The starting design is a 70-residue helical minibinder that lays its second and third helices against a phosphotyrosine protein phosphatase I domain-containing protein from Alteromonadales. Every structure and every verdict on binding here comes from computation, not from experiment.

Target sequence: MNILFLCTANIQRSKTAEELFRAANKKHQYKSAGLSSKYVQKANSTLCNEEMLKWADRIYVFEQQHIDRIKEHTGDVYLPKITNLNIPDNYQYFQRELVLLLFEGTSLFH

Starting binder: QIVSEEDLRRMREEFRRKFPPENLKVLEEAVDVIAESSSKEEAIFLAKFIREKYGGNLPFLDRVLERLEQ

Binder helix 2 follows the target from Gln92 to Phe103, with a salt bridge to target Arg96. Helix 3 spans the target's aromatic residues Phe94, Phe103 and Phe109 and its stretch from Glu19 to Lys26. Substitutions are always in the binder, and each mutant is compared with the incumbent, the best design so far.

The first mutant is Ser39→Trp + Glu41→Phe. Ser39 sits in a loop without a lasting target contact, while Glu41 on helix 3 grazes target Phe109. The modelled interaction gets weaker. No reliable pose emerges, so neither aromatic can be singled out.

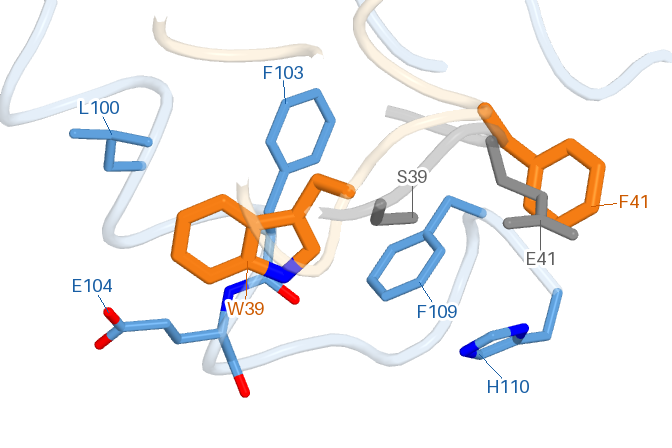
Ser39→Trp + Glu41→Phe laid onto the earlier pose near target Phe103 and Phe109, with old side chains gray, new ones orange and target residues blue. These views use one predicted model apiece and draw its polar contacts as dashes; the discussion ignores those that don't recur across predictions.

Leu46→Phe changes a helix 3 residue that rests against target Phe103. This weakens the modelled interaction and leaves the binder's placement uncertain. The ring may be too bulky for the space.

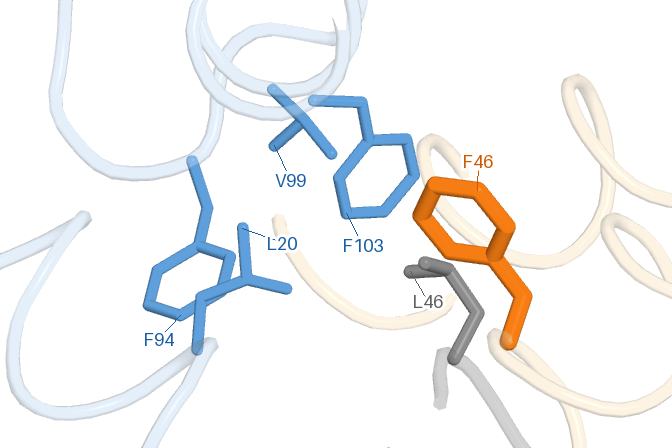
Leu46→Phe among target Leu20, Phe94, Val99 and Phe103.

Leu46→Tyr puts a different ring at the same contact with target Phe103. Again the modelled interaction is weaker, with no dependable pose, which fits a size limit here.

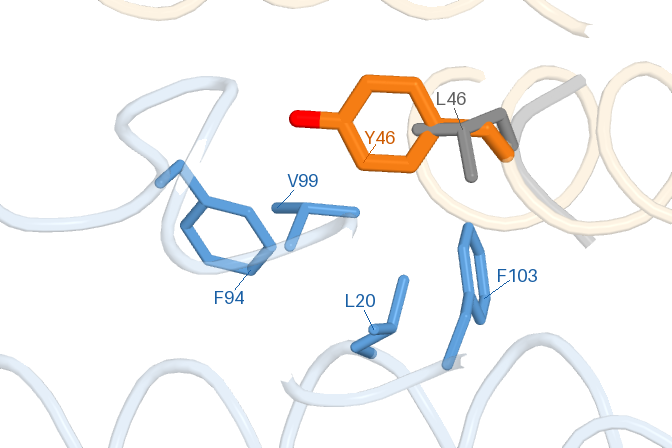
Leu46→Tyr with target Leu20, Phe94, Val99 and Phe103.

Ser37→Val alters a loop residue just past helix 2 that has no regular partner on the target. The modelled interaction gets stronger, and this mutant becomes the incumbent. Valine brushes target Leu100 and Phe103, probably extending the nonpolar edge of the interface.

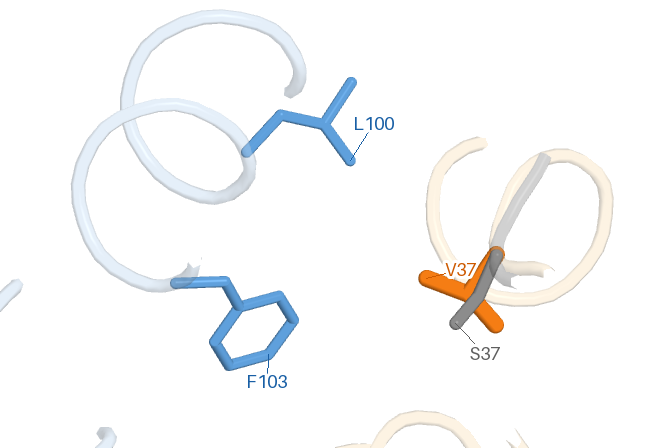
Ser37→Val beside target Leu100 and Phe103.

Next comes Val33→Gln + Glu41→Ile. Val33 on helix 2 nestles against target Arg96, Val99 and Leu100, and Glu41 just reaches target Phe109. The modelled interaction becomes far weaker, and no pose can be trusted. Burying a polar amide at position 33 is a plausible cost, though the two effects are not separated.

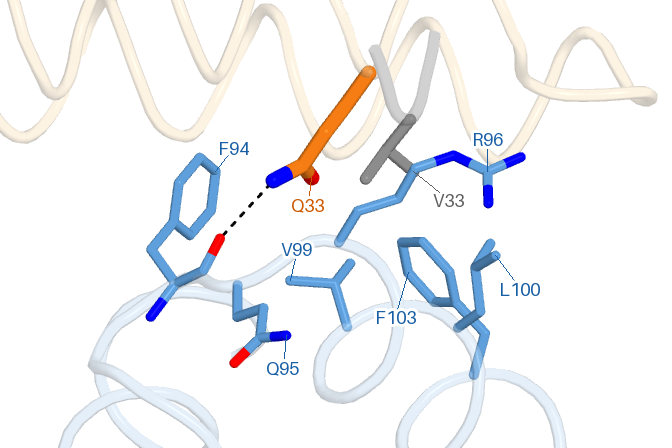
Val33→Gln with target Arg96, Val99 and Leu100.

Val26→Phe + Glu42→Met involves both helices: Val26 lies against target Tyr93 and Phe94, and Glu42 against target Phe103 and Phe109. The pair gives a weaker modelled interaction. Without a settled pose, the contacts cannot say why.

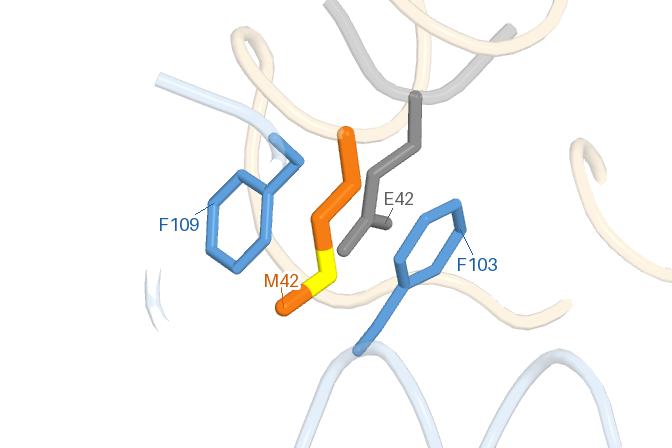
Glu42→Met near target Phe103 and Phe109.

Glu36→Phe replaces the helix 2 glutamate that leans on target Arg96 and forms a salt bridge with it. The modelled interaction weakens. The ring meets target Leu100, but binder Glu29 and Asp32 lose their packing against target Gln95 and Arg96, respectively. The nonpolar contact apparently does not repay the loss of the charge pair and its neighbours' packing.

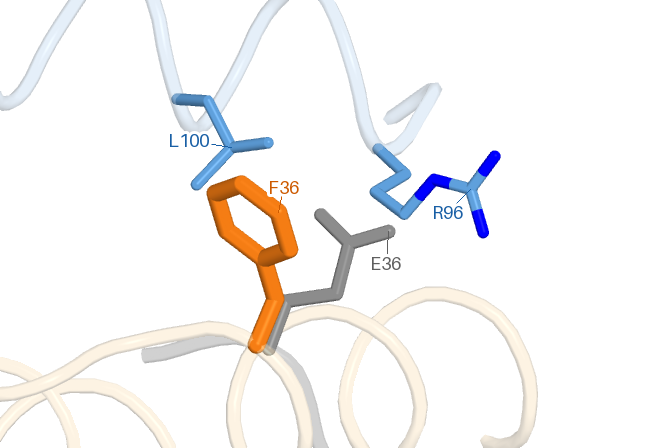
Glu36→Phe with target Arg96 and Leu100.

Glu29→Asn shortens a helix 2 side chain that touches target Gln95 and hydrogen-bonds to the backbone of target Arg96. The modelled interaction is essentially unchanged, so the incumbent stays. Asparagine bonds to the backbone of target Phe94 instead, perhaps an even trade.

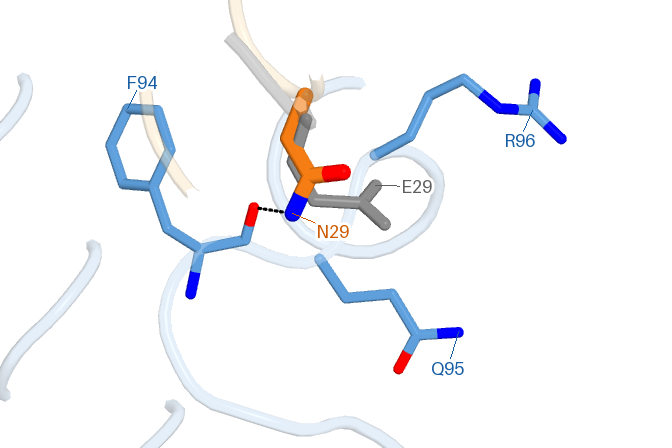
Glu29→Asn alongside target Phe94, Gln95 and Arg96.

Val26→Leu lengthens the side chain facing target Tyr93 and Phe94. The result is a weaker modelled interaction with no clear placement. Like the earlier mutant containing Phe26, it suggests little room for more than valine.

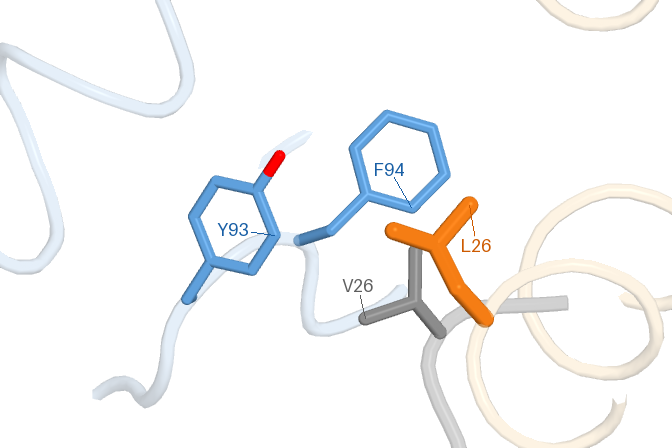
Val26→Leu next to target Tyr93 and Phe94.

Ala30→Leu enlarges a helix 2 residue that only skims target Phe94. The modelled interaction gets far stronger, and Leu30 joins Val37 in the incumbent. Leucine presses against Phe94, as binder Glu29 now does, while binder Leu46 loses contact with that ring and binder Phe49 reaches target Leu20. Better coverage of Phe94 is the likely benefit.

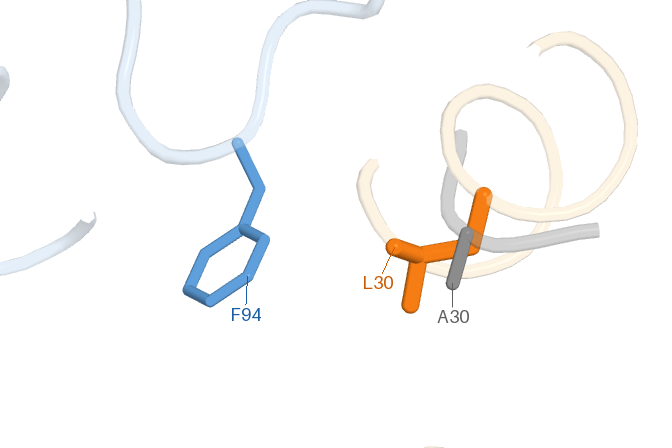
Ala30→Leu with target Phe94.

Glu42→Gln removes the charge from a side chain lying across target Phe103 and Phe109. The modelled interaction holds about level, and the substitution is not kept. Glutamine retains only the Phe103 contact, so neither the charge nor its reach to Phe109 seems essential.

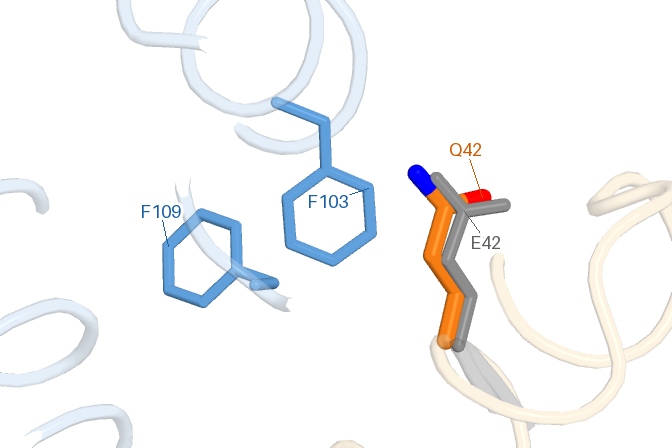
Glu42→Gln beside target Phe103 and Phe109.

Phe45→Met swaps out a helix 3 ring surrounded by target Leu20, Ala23, Ala24, Phe103 and Phe109. A far weaker modelled interaction follows. Methionine keeps only Ala24 and Phe109, and binder Glu29 and Glu42 slip off target Phe94 and Phe109, respectively. A slim, flexible chain probably cannot fill the space as a broad ring does.

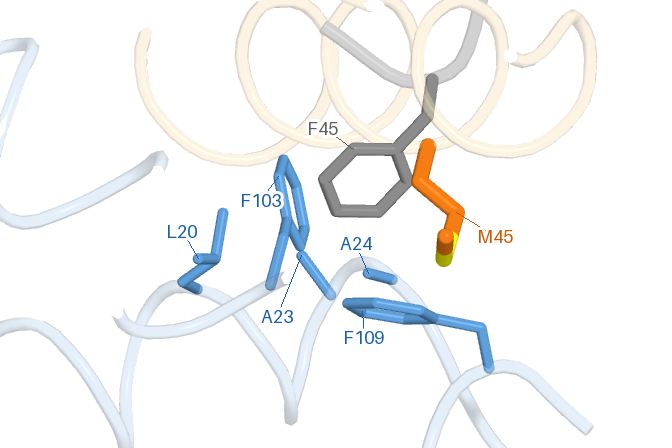
Phe45→Met among target Leu20, Ala23, Ala24, Phe103 and Phe109.

In Lys25→Ser + Val33→Ser, both on helix 2, the original lysine lightly touches target Gln92 and the valine sits against target Arg96, Val99 and Leu100. The modelled interaction gets weaker. Ser25 has no stable partner and Ser33 only grazes the valine's neighbours, although binder Glu41 settles onto target Phe109. Both mutants with a polar residue at 33 point to a nonpolar preference, but neither isolates it.

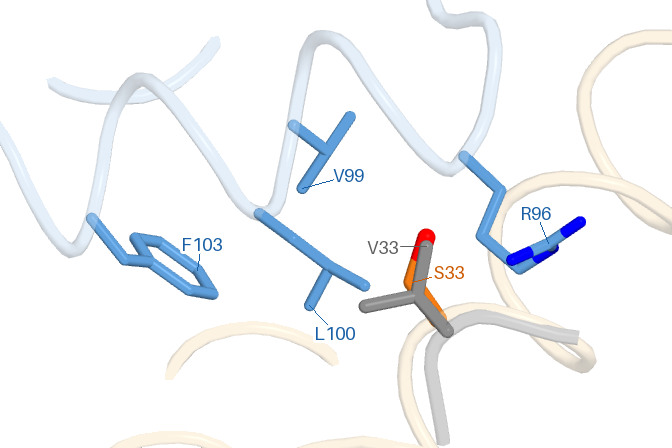
Val33→Ser with target Arg96, Val99, Leu100 and Phe103.

Glu29→Gln + Asp32→Glu also stays within helix 2. Glu29 contacts target Phe94 and Gln95, bonds to the Arg96 backbone and lies near the like-charged target Glu97, while Asp32 rests on Arg96. There is no real change in the modelled interaction, and the incumbent remains. Gln29 keeps the Gln95 contact and the hydrogen bond, and Glu32 still meets Arg96, so relieving the charge repulsion seems to offer little.

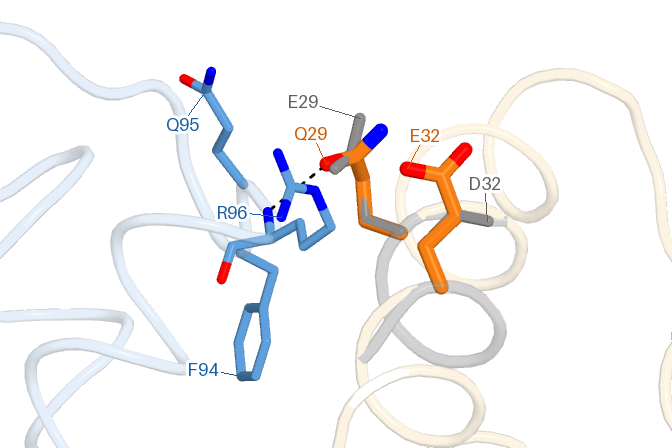
Glu29→Gln + Asp32→Glu along target Phe94, Gln95 and Arg96.

Leu30→Ala + Leu46→Val trims two leucines, the first touching target Phe94 and the second target Phe103. The modelled interaction grows stronger, making this the new incumbent. Val46 contacts both rings and Ala30 still meets Phe94. Binder Glu41, Phe45 and Lys48 gain contacts with target Phe109, Asn25 and Ala23, respectively, while some packing on target Leu20, Phe94 and Leu100 is lost elsewhere.

With alanine restored, this design differs from the earlier Val37 incumbent only by Val46, so valine accounts for the advance over that design. Its compact shape may let helix 3 sit closer. Whether Leu30 would help alongside it is untested.

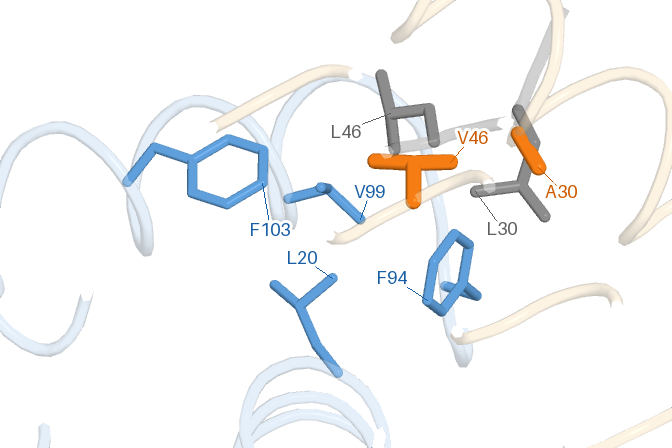
Leu30→Ala + Leu46→Val with target Leu20, Phe94, Val99 and Phe103.

Phe49→Leu + Lys53→Met lies further along helix 3. Phe49 rests on target Glu19 and Phe94, and Lys53 makes a salt bridge to Glu19 and a hydrogen bond to target Tyr93. The modelled interaction is much weaker, with no credible pose. Lost aromatic packing, lost polar bonds or both could be responsible.

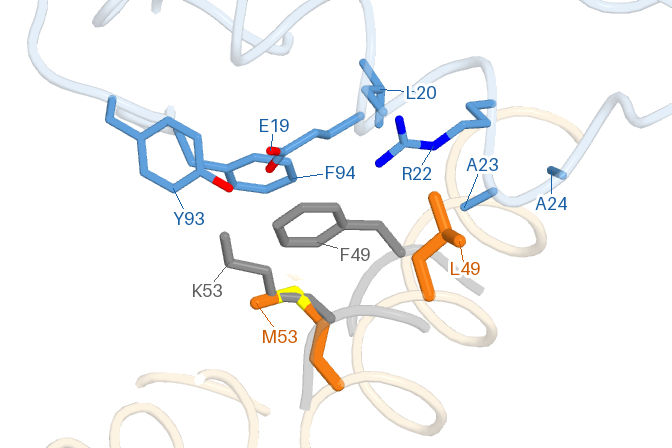
Phe49→Leu + Lys53→Met laid onto the earlier pose near target Glu19, Tyr93 and Phe94.

Asp32→Glu + Val46→Ile adds a carbon to each of two residues, one touching target Arg96 and the other target Phe94 and Phe103. This makes the modelled interaction weaker. Glu32 keeps its contact and binder Phe49 gains target Leu20, but Ile46 holds only Phe103. Since Glu32 appeared in a neutral mutant earlier, isoleucine is the likelier cause.

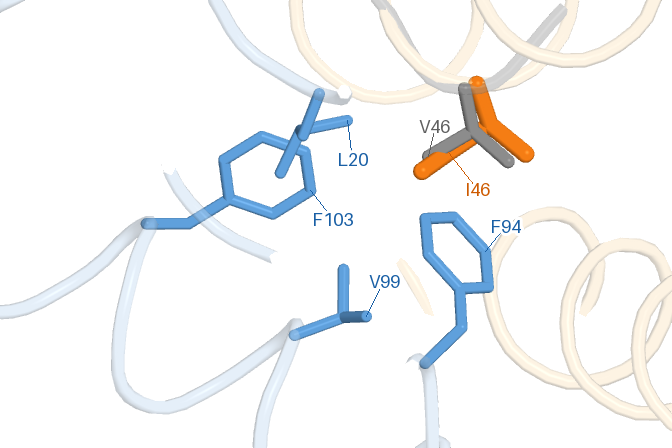
Val46→Ile near target Leu20, Phe94, Val99 and Phe103.

Glu29→Ile + Glu52→Asn replaces two acidic residues. Glu29 touches target Gln95 and bonds to the Arg96 backbone, while Glu52 on helix 3 forms salt bridges with target Arg22 and Lys26 and lies against Ala23. The modelled interaction weakens sharply, and the pose is unresolved. Isoleucine's side chain cannot hydrogen-bond and asparagine has no charge, so either loss may matter.

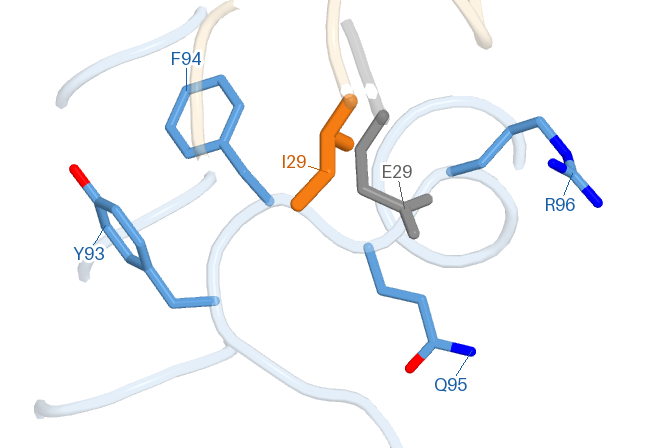
Glu29→Ile with target Tyr93, Phe94, Gln95 and Arg96.

Val46→Phe places a ring where valine touches target Phe94 and Phe103. The modelled interaction gets far weaker. The ring contacts target Leu20 and Val99 instead. Despite some new packing elsewhere, binder Ala30 loses target Phe94, and binder Phe45 loses target Phe21 and Asn25. Bulk here probably pushes the neighbouring residues out of position.

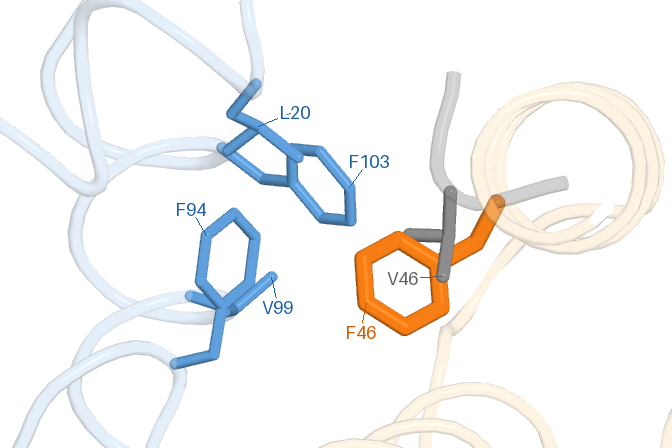
Val46→Phe among target Leu20, Phe94, Val99 and Phe103.

The best design overall is the start with Ser37→Val + Leu46→Val. Its interface is confidently predicted, and its modelled interaction is far stronger than that of the starting design.

Final binder: QIVSEEDLRRMREEFRRKFPPENLKVLEEAVDVIAEVSSKEEAIFVAKFIREKYGGNLPFLDRVLERLEQ

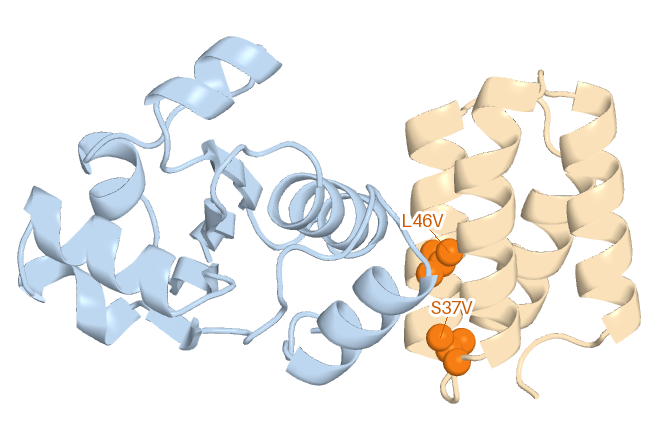
The final complex, with the target pale blue, the binder pale orange and binder Val37 and Val46 as orange spheres.

Against this target, the predictions favor a closely fitted nonpolar centre over target Phe94, Phe103 and Phe109. On the binder, that means a broad aromatic ring at 45, a compact valine at 46, and valines at 26 and 37. Leucine at 30 helps when 46 is also leucine, but alanine serves beside Val46. Val33 and Phe49 also look worth keeping, though that evidence comes from paired substitutions.

Around this centre, the predictions favor polar partners: binder Glu36 for target Arg96 and, less certainly, binder Glu52 for target Arg22 and Lys26, binder Lys53 for target Glu19 and Tyr93, and a side chain at 29 that can hydrogen-bond to the target backbone. Charge appears optional at 29 and 42. They argue against enlarging 26 or 46, especially with a ring at 46, against slimming Phe45 or making 33 polar, and against giving up a salt bridge for a nonpolar contact.